Side-chain changes in a minibinder against a Cytophagales sigma-70 region 2 protein

The binder covers a broad, mostly helical surface of an RNA polymerase sigma-70 region 2 domain-containing protein from Cytophagales, where aromatic and aliphatic side chains lie among charged ones. It has 64 residues, forming two helices joined by a loop. All structures and binding effects described here are computed, not measured.

Target sequence: MQDKIIADIRGGKRDALVKLYKQYRVDFIKWALKSFHCTQQEAEDAYQDTTIAFYENVMKGRVNQLNCSIKTYLFAIGKNILLSSAKKKSNKTADLDNVREVIDEALLVYEKIALTEQQTNILSAIESLGEPCQTILKLYYYDRLSIKKIVEQLDYKSENVVKVQKNRCMKRLRTNLEKKGLKEDLR

Starting binder sequence: MSDKKEKKEKLKQMLKPLEEQIEELKDFIESIDEGNPEIKPEIEKEARILEYLYNIFKELYENF

A model of the two together, with the target as the first chain:
């Protein structure tokens, strides 16, 4: 469904963009007014700029497959625009160059919601450790389980066995990152 | 001679941008009102993955 909407917009079907614009306007304006202490006009301007930034990302091919809903993506763009507008409002009037800078900064907010290529590569390095390391590291660092609960959940003999295994997993991860990800992925 | 020191410094340099990204996503989560319940889980998932990476890198840095 949302892939069809993006494809329609990219194909130049203008009624798809108008429909999208109308669909989220009320929710966006309400959110902006509540969360950013902006005026009605500022919320309206931000929504217009958000829609333009979304359209430009679609046309540039940056939005081929979203990892989140279109609504979430629009609100992420809008958050950056509203924050940037508050910052520049203090001493400057909007002009064409200023508006372009705000839109360019808003486009970068999408990347903060999605994992970077570097972050994805590092996650792949963790996955490449295999079992039991994948499970132990996920339970401990992602799920934030205590060593005691990991012992119970994985049926290990003792907390010390889990600690030794975790330390071995971390050593292997360090080695993998030094060989592959850390050098190339920090560009 | 100081390859280990350089790699430790790279880990440290990665921690601050991750910390800032996590904080920005948490601020975004806090800005979402009850009328937009579908947005929070998507952002919370991304913030959680970043916290996972941060916790691992912090452990690697402190024990390097």
């Amino acid at each position: 469904m949302q892939d069809k909407i993006i494809a329609d917009i990219r194909g130049g079907k203008r009624d798809a963009l108008v429909k999208l614009y109308k669909q989220y306007r009320v929710d966006f304006i309400k959110w902006a007014l509540k969360s950013f202490h902006c005026t009605q006009q500022e919320a309206e301007d931000a929504y217009q700029d958000t829609t333009i930034a979304f359209y430009e990302n679609v046309m540039k091919g940056r939005v081929n497959q979203l990892n989140c809903s279109i609504k979430t993506y629009l609100f992420a763009i809008g958050k950056n625009i509203l924050l940037s507008s508050a910052k520049k409002k203090s001493n400057k009037t909007a002009d064409l160059d200023n508006v372009r800078e705000v839109i360019d900064e808003a486009l970068l907010v999408y990347e903060k919601i999605a994992l970077t290529e570097q972050q994805t590569n590092i996650l792949s390095a963790i996955e490449s450790l295999g079992e039991p390391c994948q499970t132990i590291l996920k339970l401990y660092y992602y799920d934030r389980l205590s060593i005691k609960k990991i012992v119970e959940q994985l049926d290990y003999k003792s907390e010390n066995v889990v600690k030794v295994q975790k330390n071995r997993c971390m050593k292997r991860l360090r080695t993998n990152l030094e060989k592959k990800g850390l050098k190339e992925d920090l560009r | 001679m100081s390859d280990k020191k350089e790699k430790k410094e790279k880990l440290k340099q990665m921690l601050k941008p991750l910390e800032e990204q996590i904080e920005e996503l948490k601020d975004f989560i806090e800005s979402i009102d009850e009328g937009n319940p579908e947005i929070k889980p998507e952002i919370e998932k991304e913030a959680r993955i970043l916290e996972y990476l941060y916790n691992i890198f912090k452990e690697l840095y402190e024990n390097f």

Every change is made in the binder. Each design is compared with the parent sequence, meaning the best design up to that point.

Design 1. When it comes to Leu11→Tyr, predicted binding gets better. Leu11, in the first helix, has no stable target contact, whereas tyrosine grazes target Arg174, Leu177 and Glu178. Binder Glu46 and Leu60 also gain hydrogen bonds to the target, so the benefit may be partly indirect. This design becomes the parent sequence.

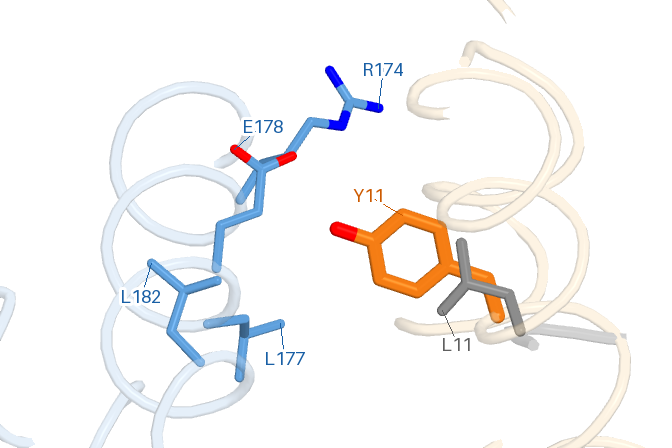
Leu11→Tyr, with the old side chain in gray, the new in orange, and target Arg174, Leu177, Glu178 and Leu182 in blue. Here and below, any dashes link polar atoms that lie close in one sampled model; the discussion ignores those that don't recur across predictions.

Design 2. Glu24→Gln with Ile39→Ser yields a binder predicted to grip far less firmly than the parent sequence. In the second helix, Ile39 rests against target Lys71, Thr72 and Phe75, while serine only brushes Phe75. Binder position 24 also loosens from target Lys112. Lost nonpolar packing is a plausible cause, although the changes are not separated. Neither is kept.

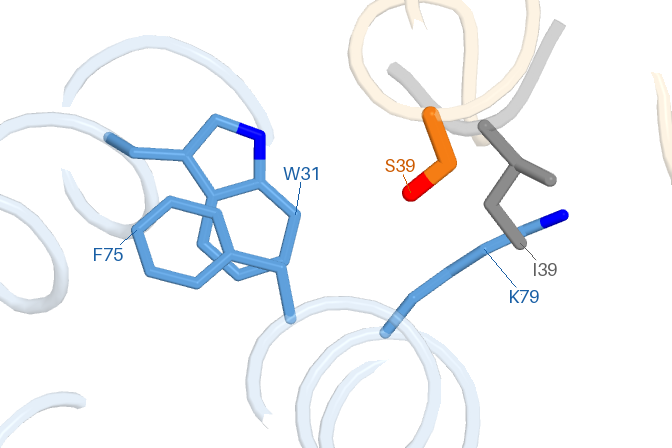
Ile39→Ser near target Trp31, Phe75 and Lys79, with the old binder overlaid on the new pose.

Design 3. The computed verdict on Tyr11→Glu is a large setback. The ring's light contacts vanish, and binder Lys7 loses its salt bridge to target Glu178. A carboxylate may be unwelcome so near that acidic residue. Tyr11 stays.

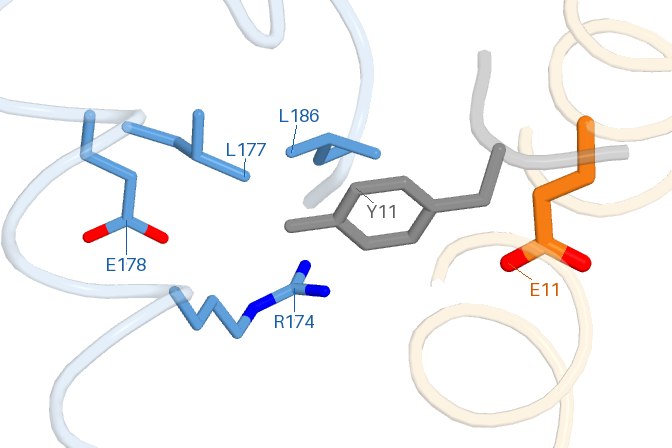
Tyr11→Glu with target Arg174, Leu177, Glu178 and Leu186.

Design 4. The modelled affinity of the Phe28→Ala variant is much lower than that of the parent sequence. Phe28, late in the first helix, lies against target Phe75, Ala76 and Lys79. With alanine the binder shifts, and this position meets target Cys68 instead. A methyl group presumably cannot replace the ring as an anchor, and Phe28 is retained.

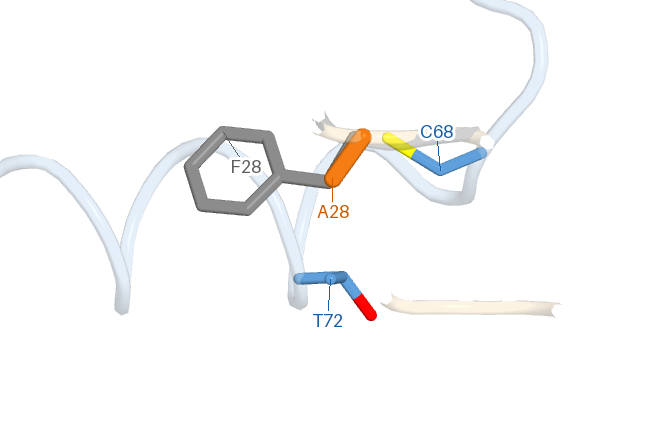
Phe28→Ala near target Cys68 and Thr72, with the old binder overlaid on the new pose.

Design 5. What Leu53→Tyr produces is much weaker predicted binding. Leu53, midway along the second helix, fits against target Gln119, Ile122 and Leu123. Tyrosine meets target Leu123 and Ile126, and binder Glu46 loses its hold on target Leu115. The larger, polar-tipped ring probably fits this largely aliphatic patch poorly. The change is discarded.

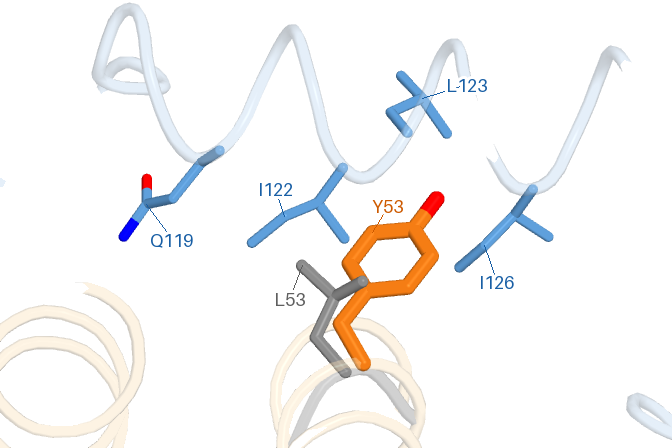
Leu53→Tyr with target Gln119, Ile122, Leu123 and Ile126.

Design 6. With Asn36→Trp and Glu46→Val, computed binding gets worse. In the binder loop, tryptophan adds contact with target Trp31 but gives up the asparagine's hydrogen bond to target Lys71. In the second helix, valine cannot reproduce the glutamate's hydrogen bond to the backbone of target Leu115, and only skims that region. Either loss could matter, and both changes are dropped.

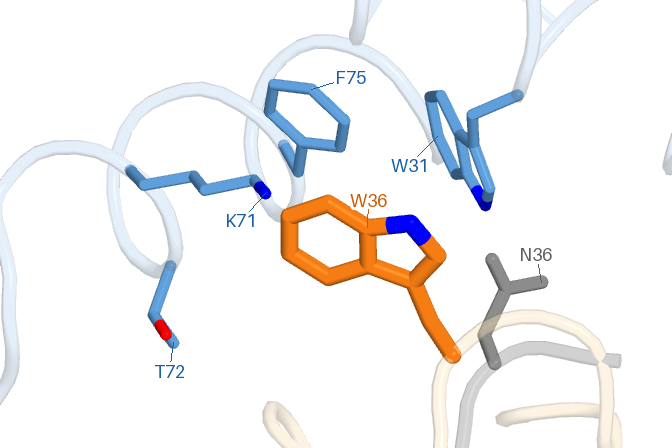
Asn36→Trp near target Trp31, Lys71, Thr72 and Phe75, with the old binder overlaid on the new pose.

Design 7. Arg48→Trp with Asn55→Ile gives a binder expected to hold the target far less firmly. These second-helix positions still lie against target Tyr142 and Tyr141, respectively, but lose their hydrogen bonds to the backbone there. The arginine's salt bridge to target Asp143 also goes. Nonpolar bulk seems a poor substitute for these polar links, and the parent sequence stands.

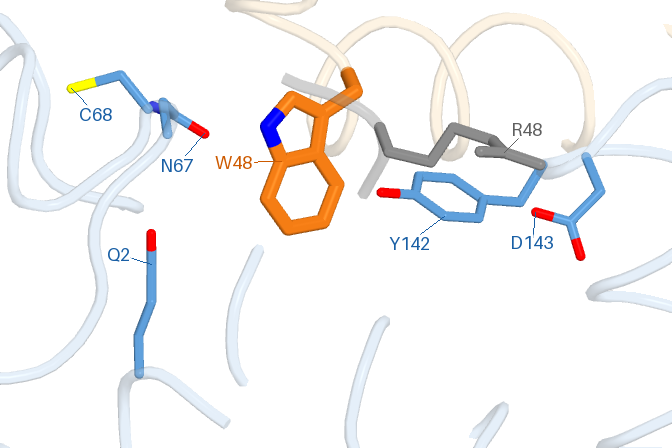
Arg48→Trp with target residues including Tyr142 and Asp143.

Design 8. Together, Glu38→Lys and Leu60→Phe amount to a predicted setback. Glu38, early in the second helix, forms a salt bridge with target Lys71, which a lysine would tend to repel; Lys38 instead grazes target Ser35 and His37. At the other end of that helix, Phe60 adds contact with target Leu173. The binder shifts, its Phe28 leaving target Phe75 and Ala76. Neither change is kept.

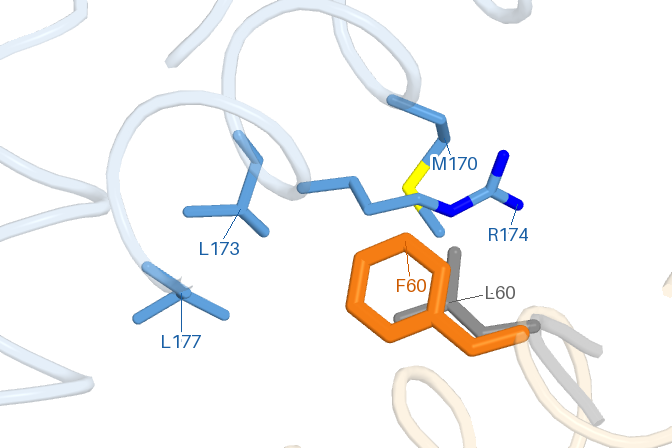
Leu60→Phe near target Met170, Leu173, Arg174 and Leu177, with the old binder overlaid on the new pose.

Design 9. For Leu25→His with Glu34→Arg, predicted affinity is far below that of the parent sequence. His25, in the first helix, keeps the leucine's contact with target Ile113 and adds a hydrogen bond to its backbone. In the binder loop, arginine forfeits the glutamate's salt bridge to target Lys34. Charge reversal, partial burial of a polar ring, or both may be responsible. The pair is discarded.

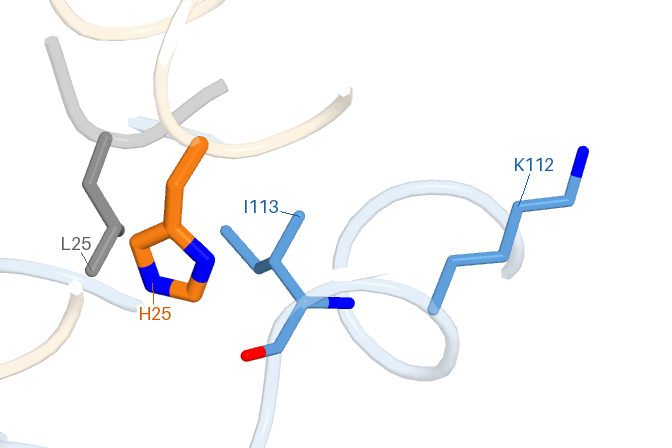
Leu25→His with target Lys112 and Ile113.

Design 10. Leu60→Phe alone produces essentially unaltered binding in the model. Like leucine, the ring lies on target Met170 and Arg174, and its added contact with target Leu173 brings no evident gain. This tolerance points to Glu38→Lys as the likely liability in design 8. The parent sequence keeps Leu60.

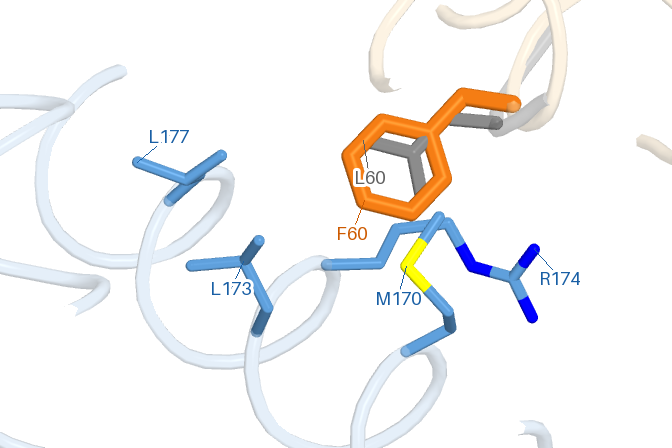
Leu60→Phe with target Met170, Leu173, Arg174 and Leu177.

Design 11. As for Glu38→Ser, predicted binding gets much worse. Serine hydrogen-bonds to target Asp27 and, through its backbone, to target Lys71, but the salt bridge to that lysine is gone. Taken with design 8, this suggests that the site favors a negative charge on the binder. Glu38 remains.

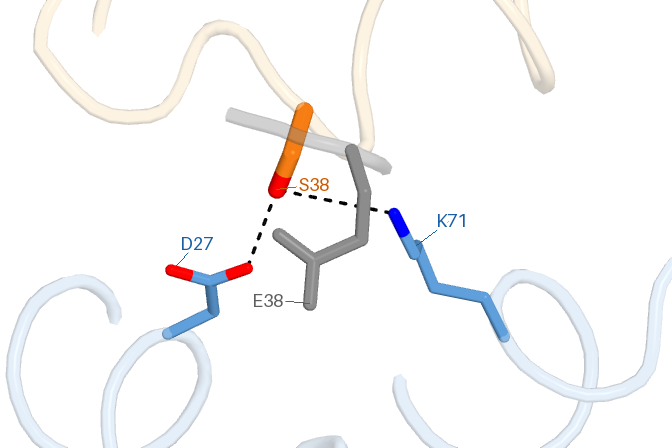
Glu38→Ser with target Asp27 and Lys71.

Design 12. Pro17→Ile with Glu46→Met yields a binder predicted to grip more firmly. Pro17 has no lasting target contact, and isoleucine just reaches target Gln119. Methionine trades the glutamate's hold on target Leu115 for glancing contacts with target Asn67, Ile113 and Ala114, while binder Lys10 gains a hydrogen bond to the backbone of target Leu182. These contacts do not clearly explain the gain. Removing proline may regularize the first helix, but neither change is tested alone. Both enter the parent sequence.

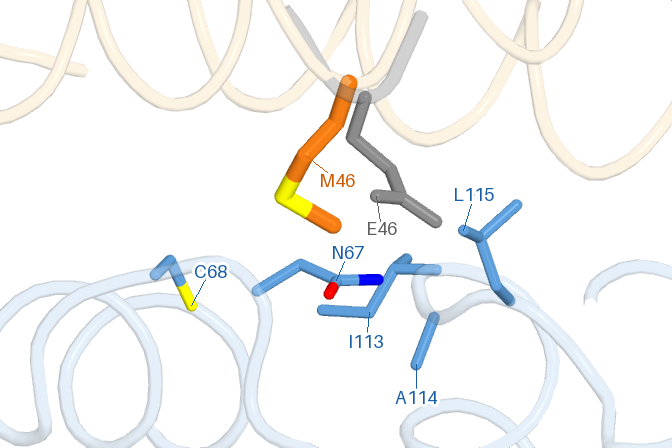
Glu46→Met with target Asn67, Cys68, Ile113, Ala114 and Leu115.

Design 13. Asn36→Ala is computed to be a neutral change. This loop position loses its hydrogen bond to target Lys71, stays against target Phe75 and picks up target Trp31. The bond thus appears dispensable, making its loss alone a doubtful explanation for design 6. The parent sequence is unchanged.

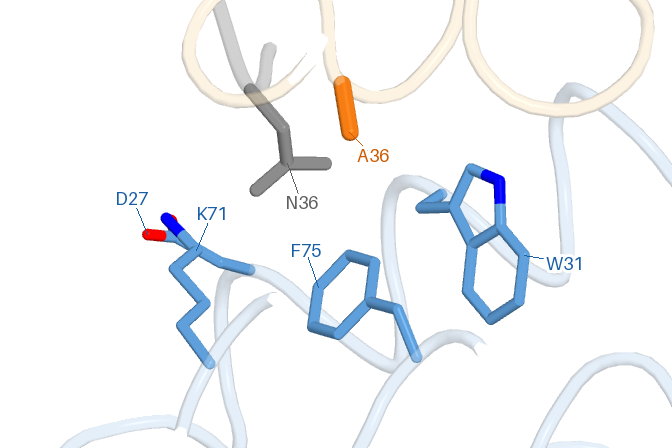
Asn36→Ala with target Asp27, Trp31, Lys71 and Phe75.

Design 14. The expected affinity of the variant carrying Gln13→Arg and Phe28→Glu is lower than that of the parent sequence. Position 13, in the first helix, hardly reaches the target with either side chain. Glu28 forms a salt bridge with target Lys112 but abandons target Phe75, Ala76 and Lys79. As in design 4, loss of the ring is the likely cause. Neither change is carried forward.

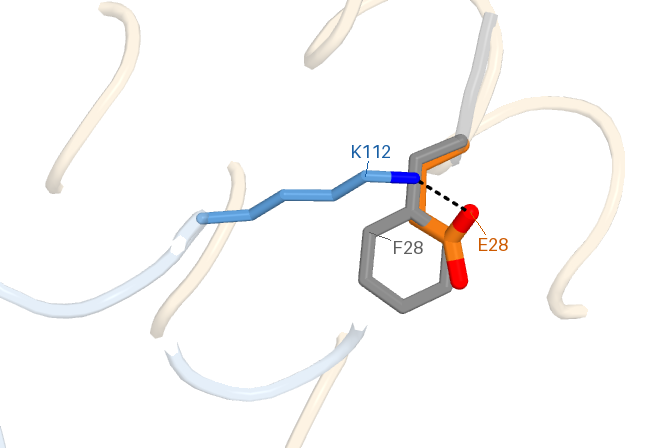
Phe28→Glu near target Lys112, with the old binder overlaid on the new pose.

Design 15. What Tyr52→Phe produces is about the same predicted binding. This second-helix ring still sits among target Leu123, Ile126, Tyr141 and Tyr142, losing only target Lys138. The ring, more than its hydroxyl, seems to do the work. Tyr52 stays.

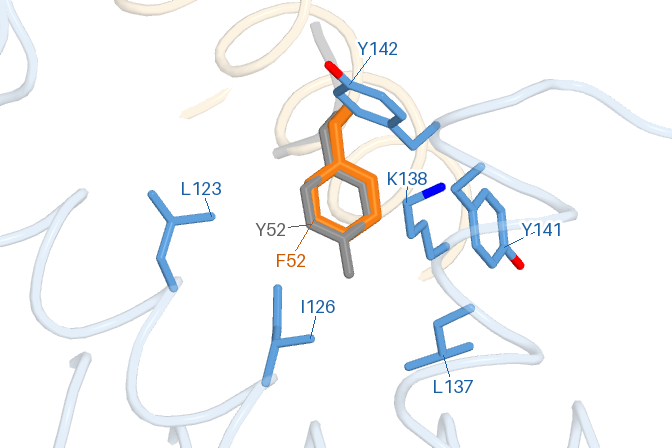
Tyr52→Phe with target Leu123, Ile126, Leu137, Lys138, Tyr141 and Tyr142.

Design 16. With Glu42→Gln and Ile43→Tyr, modelled binding gets worse. Glu42, in the second helix, hydrogen-bonds to target Ser69 and Thr72, whereas glutamine makes no persistent contact. Binder position 43 moves from target Thr72 to Ile113 as the pose shifts. The carboxylate may be the better acceptor for these hydroxyl and backbone donors, or tyrosine may be too bulky. Both changes are dropped.

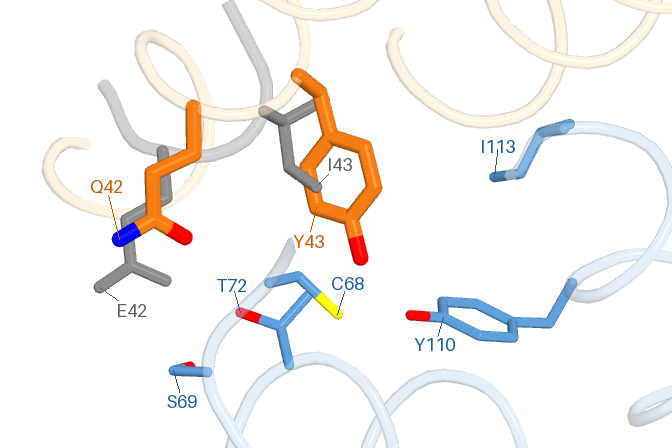
Glu42→Gln and Ile43→Tyr with target Cys68, Ser69, Thr72, Tyr110 and Ile113.

Design 17. Glu24→Gln with Glu59→Asp gives a binder predicted to hold about as firmly as the parent sequence. Position 24 loses its salt bridge to target Lys79, while binder Glu20 gains one to target Lys112. Late in the second helix, the shorter Asp59 loses target Met170 but keeps its bonds to target Tyr141 and Lys166. Tolerance of Gln24 here suggests that Ile39→Ser drives the loss in design 2, although the backgrounds differ. Neither change is adopted.

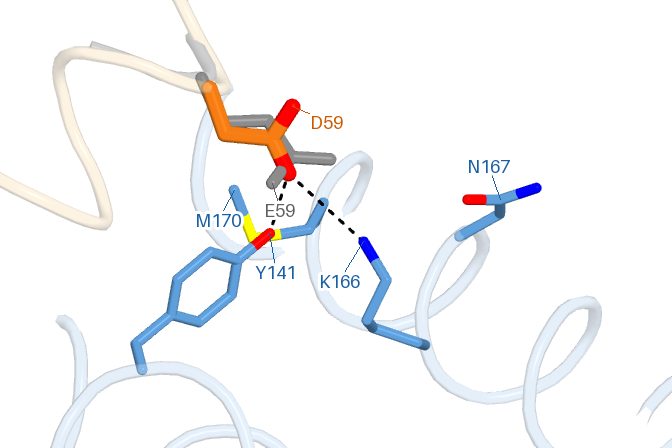
Glu59→Asp with target Tyr141, Lys166, Asn167 and Met170.

Design 18. The prediction for Lys10→Ile is a neutral change. Early in the first helix, isoleucine loses the lysine's hydrogen bond to the backbone of target Leu182, but still rests on that residue and reaches target Glu184. The added packing may offset the lost bond. Lys10 is retained.

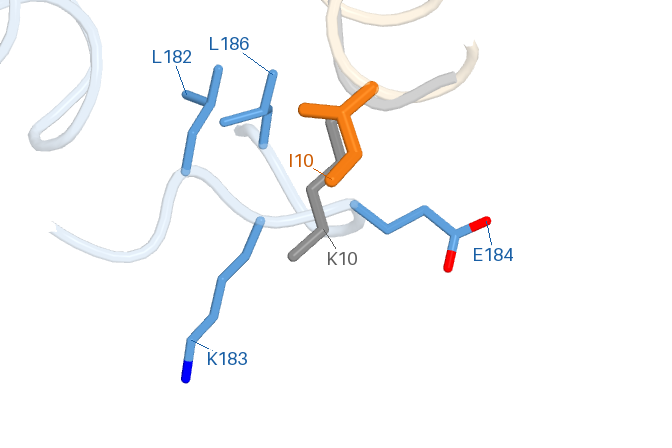
Lys10→Ile with target Leu182, Lys183, Glu184 and Leu186.

The best overall is design 12, which carries Leu11→Tyr, Pro17→Ile and Glu46→Met. It is predicted to bind far better than the starting binder, and its interface is modelled with confidence.

Final binder sequence: MSDKKEKKEKYKQMLKILEEQIEELKDFIESIDEGNPEIKPEIEKMARILEYLYNIFKELYENF

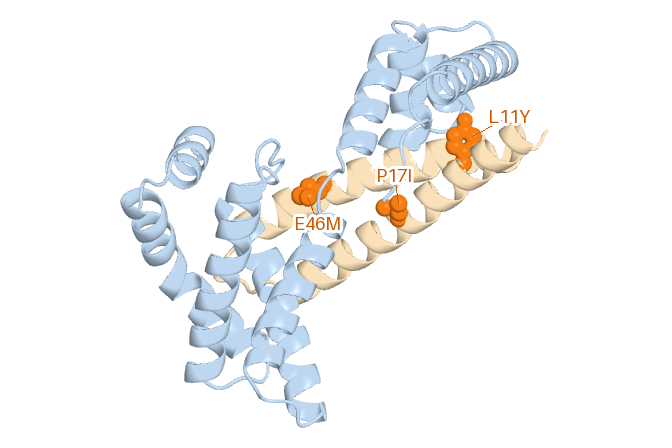
The final complex, with the target in pale blue, the binder in pale orange and the side chains that differ from the start as orange spheres.

Against this target, the predictions favor well-fitted nonpolar anchors. Around target Phe75, these are an aromatic ring at binder position 28 and probably an aliphatic side chain at 39. Around target Leu123, they are leucine at binder position 53 and either tyrosine or phenylalanine at 52. Toward the margins, the predictions favor binder Tyr11 and the combination of Ile17 with Met46.

They also favor matched polar partners, most clearly binder Glu38 opposite target Lys71. Paired changes give less direct support for binder Glu42 at target Ser69 and Thr72, binder Glu34 at target Lys34, and binder Arg48 and Asn55 along target Tyr141 to Asp143. The binder tolerates Ile10, Ala36, Phe60 and the pair Gln24 and Asp59 without predicted gain. The models argue against removing the ring at 28, placing tyrosine at 53 or glutamate at 11, removing or reversing the charge at 38, and exchanging the polar pair at 48 and 55 for nonpolar bulk.